# Mutating a minibinder against ribosomal protein uL23

The target is the large ribosomal subunit protein uL23 of Listeria monocytogenes.

Target sequence: MDARDIIKRPVVTEESTSILDDKKYTFEVDTRATKTQVKYAVEEIFDVKVAKVNVMNYKGKLKRMGRYAGYTNKRRKAIVTVTADSKEIQFFEV

Starting binder, 69 residues: HHSGMSKKGRKRRRRELRRLIRVALSFLFMLRIFLRKFPDRPDARREVQADIARIEALIERLERELAAQ

Structure prediction before any mutation:
Amino acid sequence: MDARDIIKRPVVTEESTSILDDKKYTFEVDTRATKTQVKYAVEEIFDVKVAKVNVMNYKGKLKRMGRYAGYTNKRRKAIVTVTADSKEIQFFEV
Amino acid sequence: HHSGMSKKGRKRRRRELRRLIRVALSFLFMLRIFLRKFPDRPDARREVQADIARIEALIERLERELAAQ
Repeated sequence: MDARDIIKRPVVTEESTSILDDKKYTFEVDTRATKTQVKYAVEEIFDVKVAKVNVMNYKGKLKRMGRYAGYTNKRRKAIVTVTADSKEIQFFEV
Repeated sequence: HHSGMSKKGRKRRRRELRRLIRVALSFLFMLRIFLRKFPDRPDARREVQADIARIEALIERLERELAAQ
């Protein structure tokens, strides 16, 4: 599975404390993606080393269609922890 | 009950603010890479651009607080 098929988009949480977690990044990923696939995809796309991946599944919204109900919009998120020496942030004064 | 709140407290707050700014900048860098690597995703692009604007505003506020310490 291609790295671009695995990583759907970055997710920045609404709580400011969550975006302030050191070296942890959250992505929405393919619903079938494994931790290993996410690790390699993030390393390839962002040129970082990944120490750890935690994944979470969301069932989405319960949707009623007449007398039947089912879940829609299943999503999978991954919290990716990068190693300290793999992040090269180029932020310079102009 | 008691915590460092005088000169020690301000020094710790400055260190915390510098760390928060550094983390926020790393998010900006990651979001900008995503925009470059994934063109032509209009819904994702719109969300990422909004997130960039929010993080830039956060950085400005953190920098102002740091300067006031």

The binder lays two helices across a largely nonpolar surface that includes target P10, V12, L20, Y25, F27, I45 and F46. Target R4, K8 and R9 add positive charge, and target I89 and F91 meet the first helix.

All structures and outcomes here are computed, not measured: each change in binding reflects a model's assessment of the predicted interface. Every round mutates the best design so far, the incumbent, and is judged against it. Residues belong to the binder unless marked as the target's.

## Round 1: F to H at position 27, I to T at position 33

In the first helix, F27 rests on target Y25 and I33 on target F46. Upon mutation, the complex is predicted to form more readily. Both new residues keep those partners, while F34 gains target F46 and K37 gains hydrogen bonds to target R4 and I45. Smaller side chains may let the helix settle closer, though neither mutation is tested alone. Both carry forward.

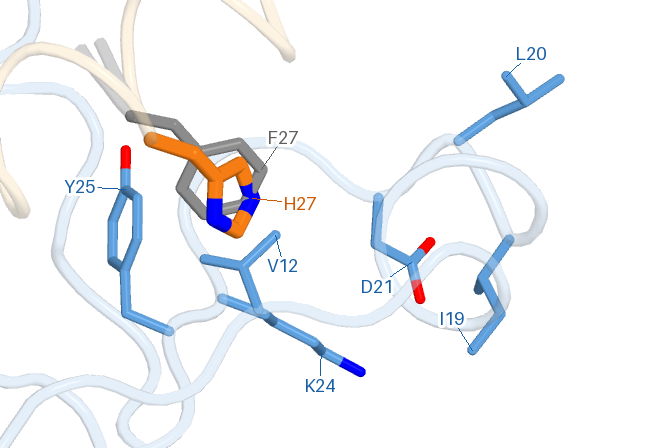
F to H at position 27, with the old side chain gray, the new one orange and target residues, including L20, D21 and Y25, blue. Dashes in these pictures mark polar contacts in a single prediction; the text goes by what most predictions agree on, which may be fewer bonds.

## Round 2: R to G at position 22, L to K at position 25, I to L at position 55

R22 and L25 have no steady partner in the incumbent; I55, in the second helix, touches target V12. The variant shows essentially unchanged predicted binding. K25 reaches target F91, and L55 keeps the old contact, as suits a similar hydrophobic side chain. The incumbent stays.

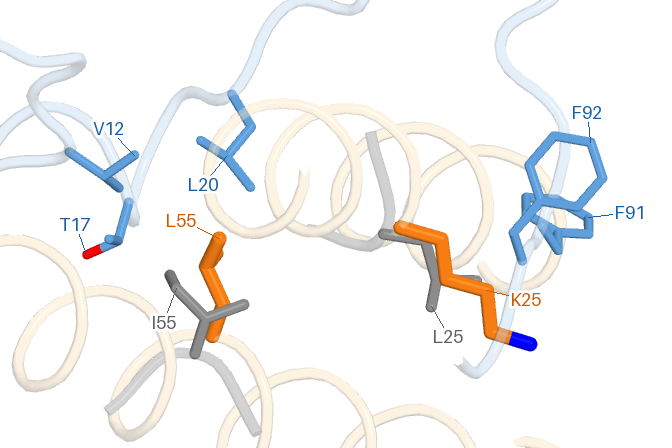
I to L at position 55 and L to K at position 25, with target V12 and F91.

## Round 3: L to R at position 20, F to P at position 29

L20 grazes target T17, and F29 lies against target I89. Predicted affinity is on par with the incumbent, which remains. R20 hydrogen-bonds to the backbone of target T17 and P29 meets target F91, but S26 loses its bond to target Y25. Gains and losses may cancel.

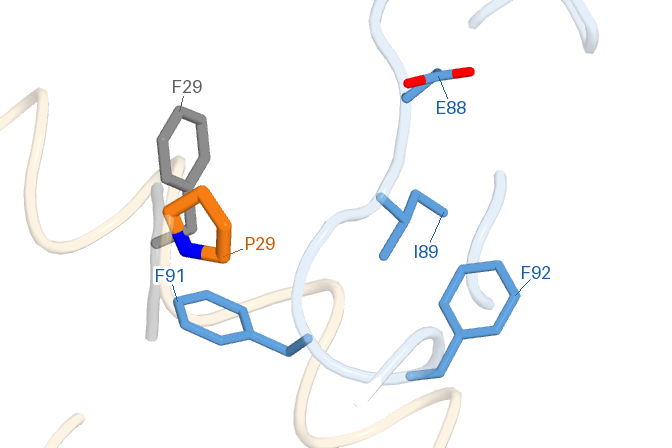
F to P at position 29, with target I89 and F91.

## Round 4: F to A at position 29, V to S at position 48

F29 contacts target I89, and V48, in the second helix, covers target P10. With these mutations, the modelled complex forms slightly more readily. A29 and M30 now meet target F91, while S48 only brushes target P10. Removing the ring may make room for target F91, although the two effects cannot be separated. Both mutations are kept.

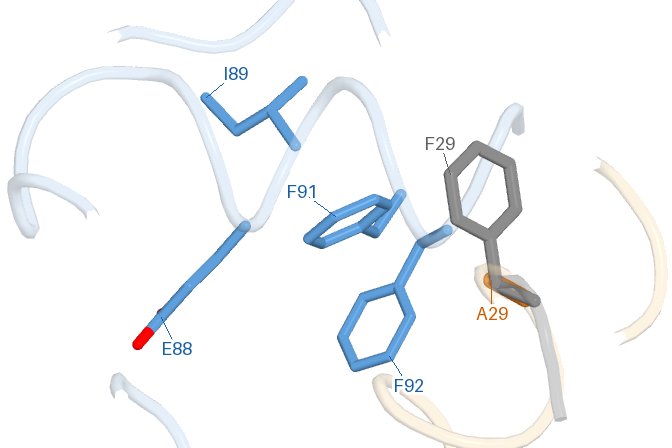
F to A at position 29, with target I89, F91 and F92.

## Round 5: R to G at position 22, L to K at position 25, S to P at position 26

R22 and L25 skim target E88 and F92, respectively; S26 hydrogen-bonds to target Y25. The variant shows about the same computed binding. G22 and K25 lack steady partners, and P26 trades the bond for contact with target F91, suggesting that bond is replaceable. Nothing carries forward.

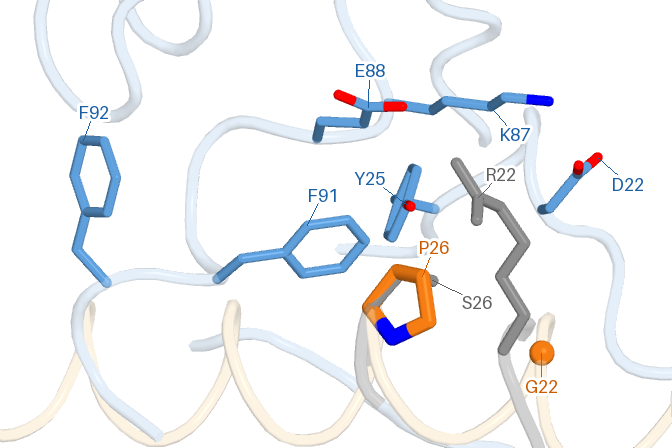
S to P at position 26 and R to G at position 22, with target Y25, E88 and F91.

## Round 6: R to G at position 22, I to L at position 55

R22 lightly touches target E88, and I55 sits on target V12. The binder is expected to hold about as tightly as the incumbent, which stays. G22 loses its contact and L55 preserves its own, so little of importance seems to change.

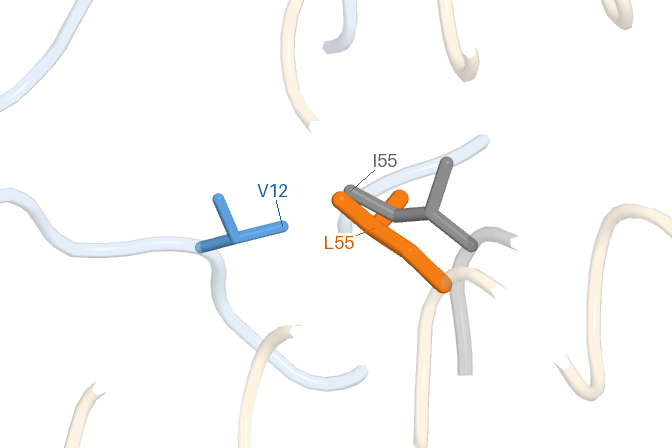
I to L at position 55, with target V12.

## Round 7: K to R at position 37, I to L at position 55

K37, ending the first helix, hydrogen-bonds to the backbone of target I45 and, through its own backbone, to target R4. I55 touches target V12. After mutation, the complex is predicted to form about as readily. R37 keeps both bonds and L55 its contact, which may explain the tie. A new salt bridge to target D47 brings no net gain, and the incumbent stands.

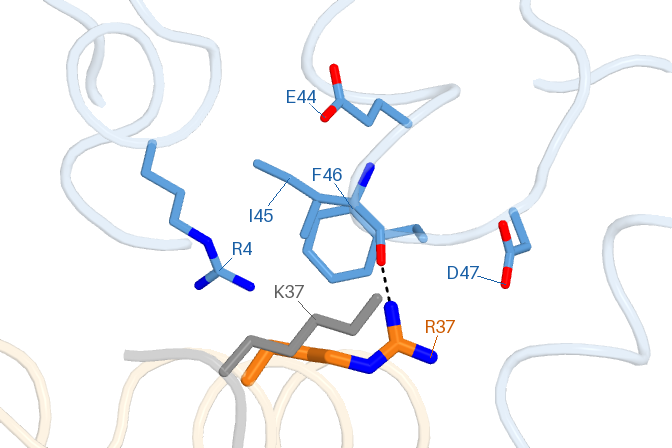
K to R at position 37, with target R4, I45 and D47.

## Round 8: R to L at position 19, R to G at position 22

R19 has no lasting partner, and R22 grazes target E88. The variant shows little change in predicted binding and is set aside. L19 and G22 merely brush target E93 and F92, respectively, so both positions appear peripheral.

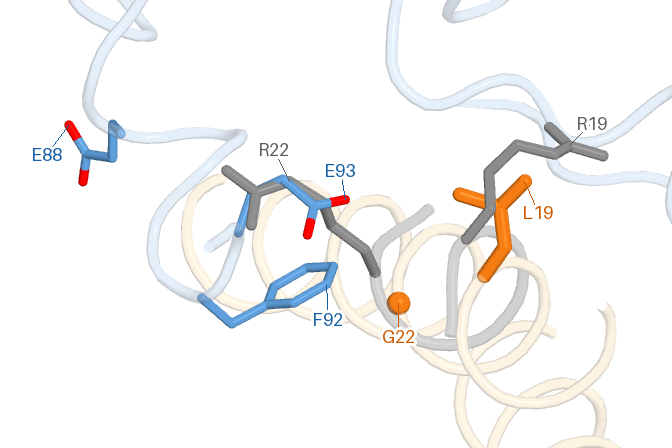
R to G at position 22 and R to L at position 19, with target E88, F92 and E93.

## Round 9: R to G at position 22, F to W at position 34, K to R at position 37

F34 nestles among target K8, R9, P10 and F46. R22 skims target E88, and K37 bonds to target R4 and I45. Predicted binding is far looser than the incumbent's. W34 loses target F46, R37 makes neither hydrogen bond, and G22 has no partner. Since the other two mutations were tolerated earlier, the likeliest cause is a tryptophan too bulky for this spot.

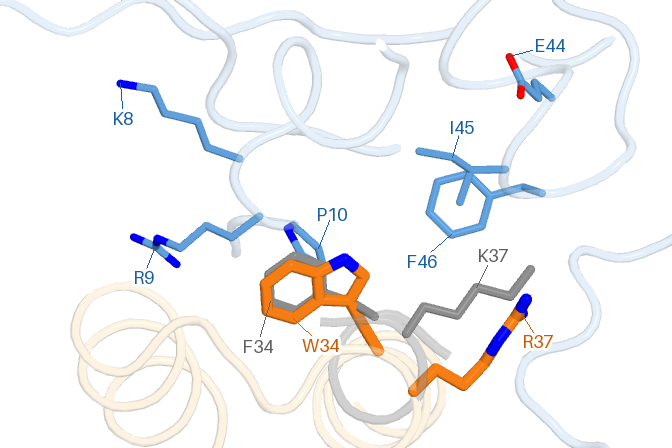
F to W at position 34 and K to R at position 37, with target P10, I45 and F46.

## Round 10: F to M at position 38, D to M at position 51

F38, in the loop between the helices, leans on target R4 and I45; D51, in the second helix, meets target V12. Upon mutation, the modelled complex forms about as readily. Both methionines keep those contacts, and M38 adds target I7. A flexible nonpolar chain can apparently replace the ring, but the incumbent stays.

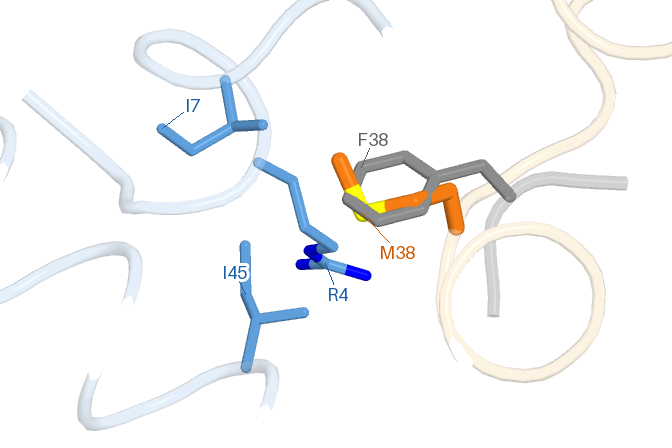
F to M at position 38, with target R4, I7 and I45.

## Round 11: K to L at position 37, A to Q at position 44, S to M at position 48

K37 bonds to target R4 and I45, A44 touches target R9, and S48 grazes target P10. The variant shows much poorer predicted binding. Q44 gains a bond to the backbone of target K8 and M48 covers target R9 and P10, yet L37 loses both hydrogen bonds. Leucine's lack of a side-chain donor, crowding under the second helix, or both may be responsible.

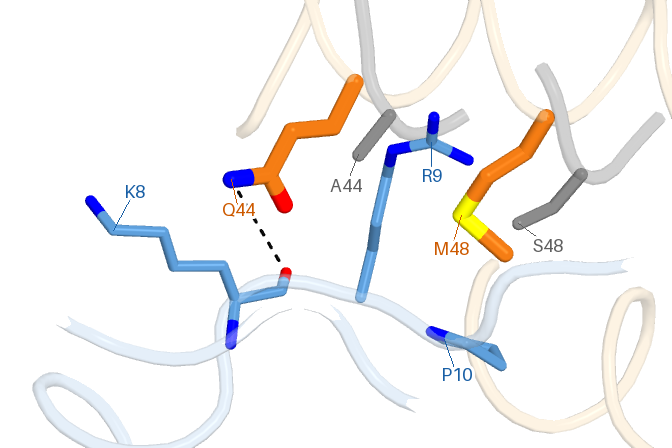
A to Q at position 44 and S to M at position 48, with target K8, R9 and P10.

## Round 12: L to K at position 25, K to E at position 37

L25 brushes target F92, while K37 bonds to target R4 and I45. The binder is expected to hold more loosely than the incumbent. K25 has no steady partner; E37 gains a salt bridge to target R4 but loses the bond to target I45. Lysine at 25 was tolerated before, which points to glutamate's inability to donate a hydrogen bond to a backbone carbonyl.

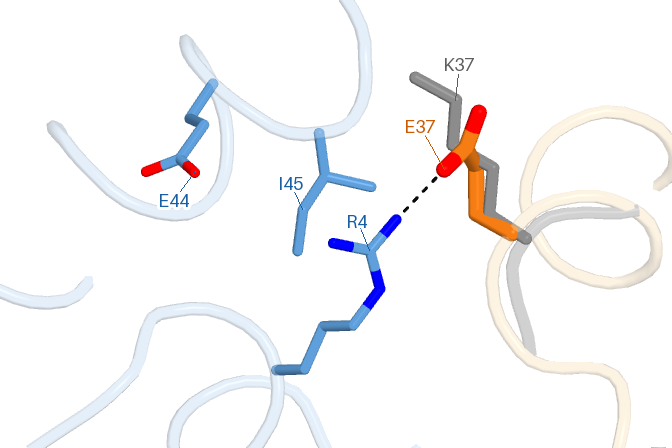
K to E at position 37, with target R4, E44 and I45.

## Round 13: S to G at position 26, D to E at position 51

S26 bonds to target Y25, and D51 rests on target V12. With both mutations, the complex is predicted to form slightly less readily. G26 gives up its bond, E51 adds one to the backbone of target V12, and A29 and M30 lose target F91. The contacts do not reveal which mutation is responsible, and neither is kept.

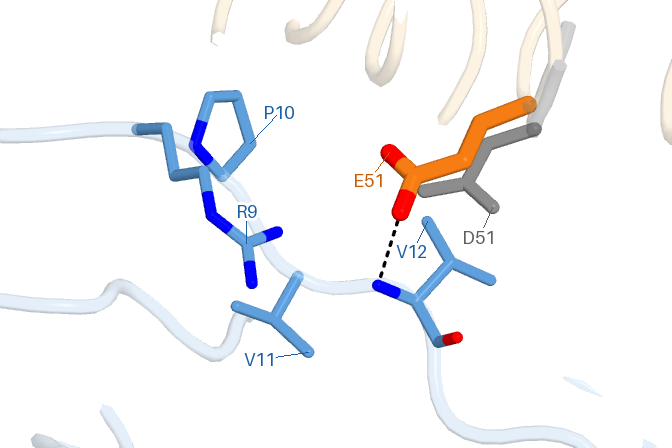
D to E at position 51, with target P10, V11 and V12.

## Round 14: H to V at position 27, F to W at position 38, R to K at position 54

In the incumbent, H27 touches target L20 and Y25 and bonds to the backbone of target D21. F38 meets target R4 and I45, and R54 bonds to the backbone of target V12. The variant shows far poorer computed binding. W38 adds target I7 and F46, but V27 makes only faint contact and K54 nothing steady. Lost hydrogen bonds plausibly matter, though the larger ring could also contribute.

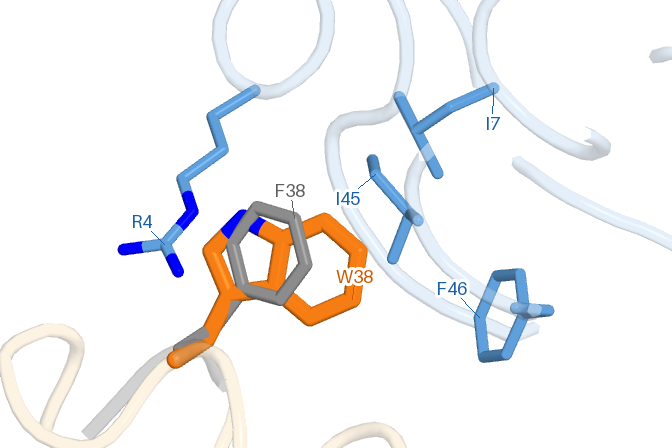
F to W at position 38, with target R4, I7, I45 and F46.

## Round 15: A to M at position 24, L to W at position 25, F to R at position 38

A24 grazes target L20, L25 skims target F92, and F38 lies on target R4 and I45. Modelled binding is much looser than the incumbent's. M24 settles on target L20, W25 finds no partner, and R38 puts positive charge beside target R4. Repulsion is a reasonable suspect, although it is not isolated.

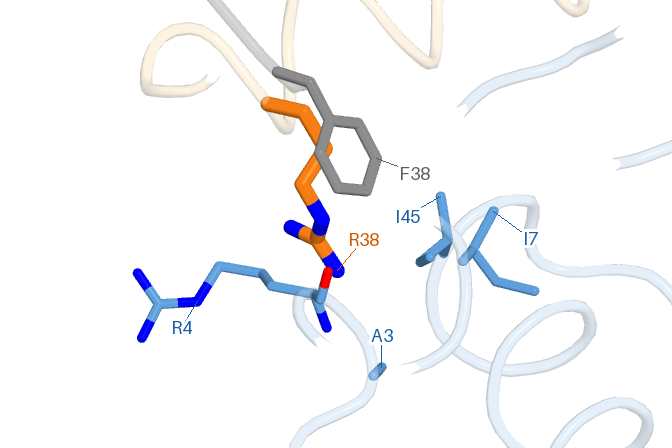
F to R at position 38, with target R4, I7 and I45.

## Round 16: L to E at position 25, R to E at position 41

L25 lightly touches target F92; R41, in the loop, bonds to the backbones of target R4, I7 and K8. Upon mutation, the predicted complex forms less readily. E25 grazes target E93 and V94, and E41 disengages. Probably the carboxylate cannot replace arginine as a donor to backbone carbonyls. The round 4 design remains the incumbent.

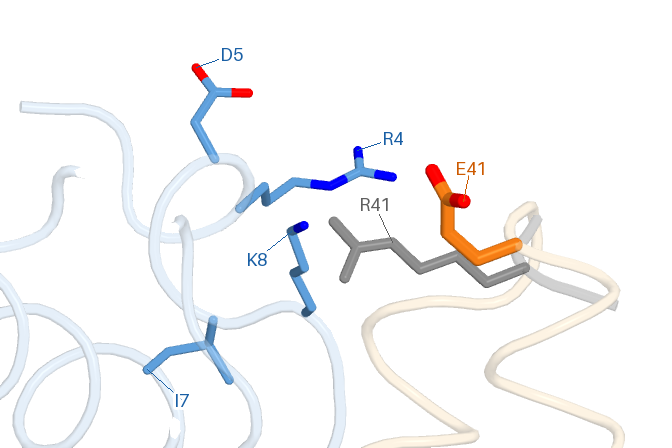
R to E at position 41, with target R4, I7 and K8.

## Round 17: K to A at position 8, S to G at position 26, D to A at position 51

Binder K8 has no steady contact, S26 bonds to target Y25, and D51 touches target V12. The variant shows better predicted binding, and all three mutations carry forward. A8 remains unengaged, G26 brushes target Y25, and A51 keeps target V12. E47 gains a salt bridge to target R9, and I55 reaches target L20.

Glycine at 26 also appeared in round 13, so the difference lies with positions 8 and 51. Alanine may spare the cost of burying charge against valine, but uncharged methionine gave no gain in round 10, so small size may matter too.

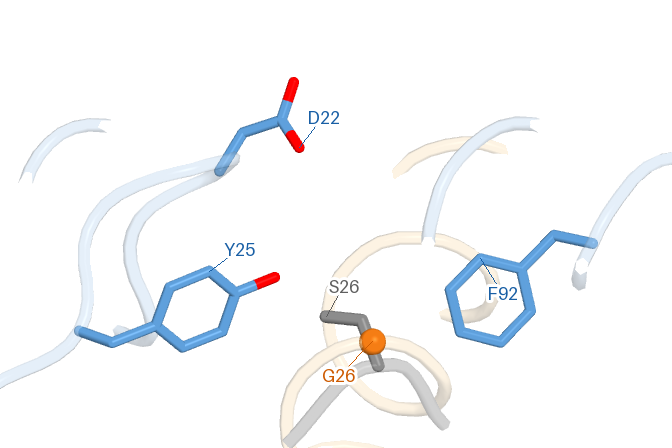
S to G at position 26, with target D22, Y25 and F92.

## Round 18: H to W at position 27, R to E at position 54

H27 contacts target L20, D21 and Y25. R54 bonds to target V12 and T17 and lies against target E14. The binder is predicted to hold more loosely than the new incumbent. W27 spreads over target V11, V12, I19 and Y25 but loses the bond to target D21, while E54 detaches, perhaps repelled by target E14. As in round 14, both positions change together, so the cost cannot be apportioned.

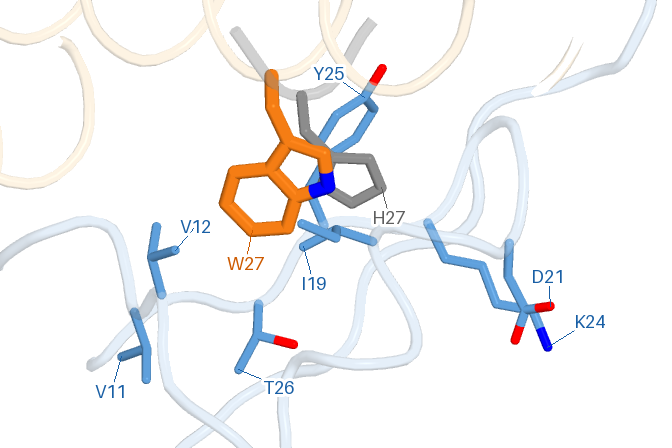
H to W at position 27, with target V12, I19, D21 and Y25.

## Round 19: R to A at positions 19 and 22, K to R at position 37

Neither arginine has a steady partner, and K37 bonds to the backbone of target I45. After mutation, the modelled complex forms about as readily. R37 preserves that bond, A19 stays free and A22 just reaches target F91, so the important contacts seem intact. The incumbent stays.

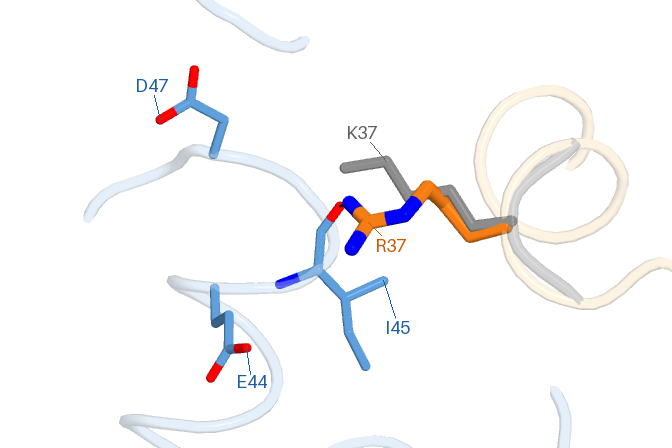
K to R at position 37, with target E44, I45 and D47.

## The resulting design

The best design comes from round 17 and also carries the mutations of rounds 1 and 4. It is predicted to bind far better than the start, with a confidently modelled interface.

Final sequence: HHSGMSKAGRKRRRRELRRLIRVALGHLAMLRTFLRKFPDRPDARRESQAAIARIEALIERLERELAAQ

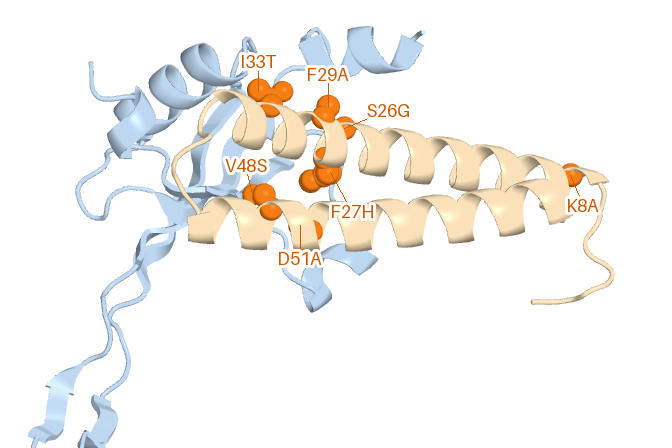
The final complex, with the target pale blue, the binder pale orange and side chains that differ from the start as orange spheres.

## What this target wants from a binder

The predictions favor a nonpolar core: M30 against target P10, Y25, F27 and F46, L31 against target P10 and V12, and F34 among target K8, R9, P10 and F46. Beside target R4 and I45, position 38 takes phenylalanine or methionine.

Around that core, they favor hydrogen-bond donors that reach the target's backbone: histidine at 27, lysine or arginine at 37, and arginine at 41 and 54. Small side chains suit 29, 33, 48 and 51, while 19, 22 and 26 tolerate change and 55 accepts isoleucine or leucine. These preferences are inferred from combined mutations.

The predictions argue against tryptophan at 34, positive charge at 38, and acidic residues at 37, 41 or 54. They also disfavor trading bonds to the target's backbone for extra bulk or a new salt bridge.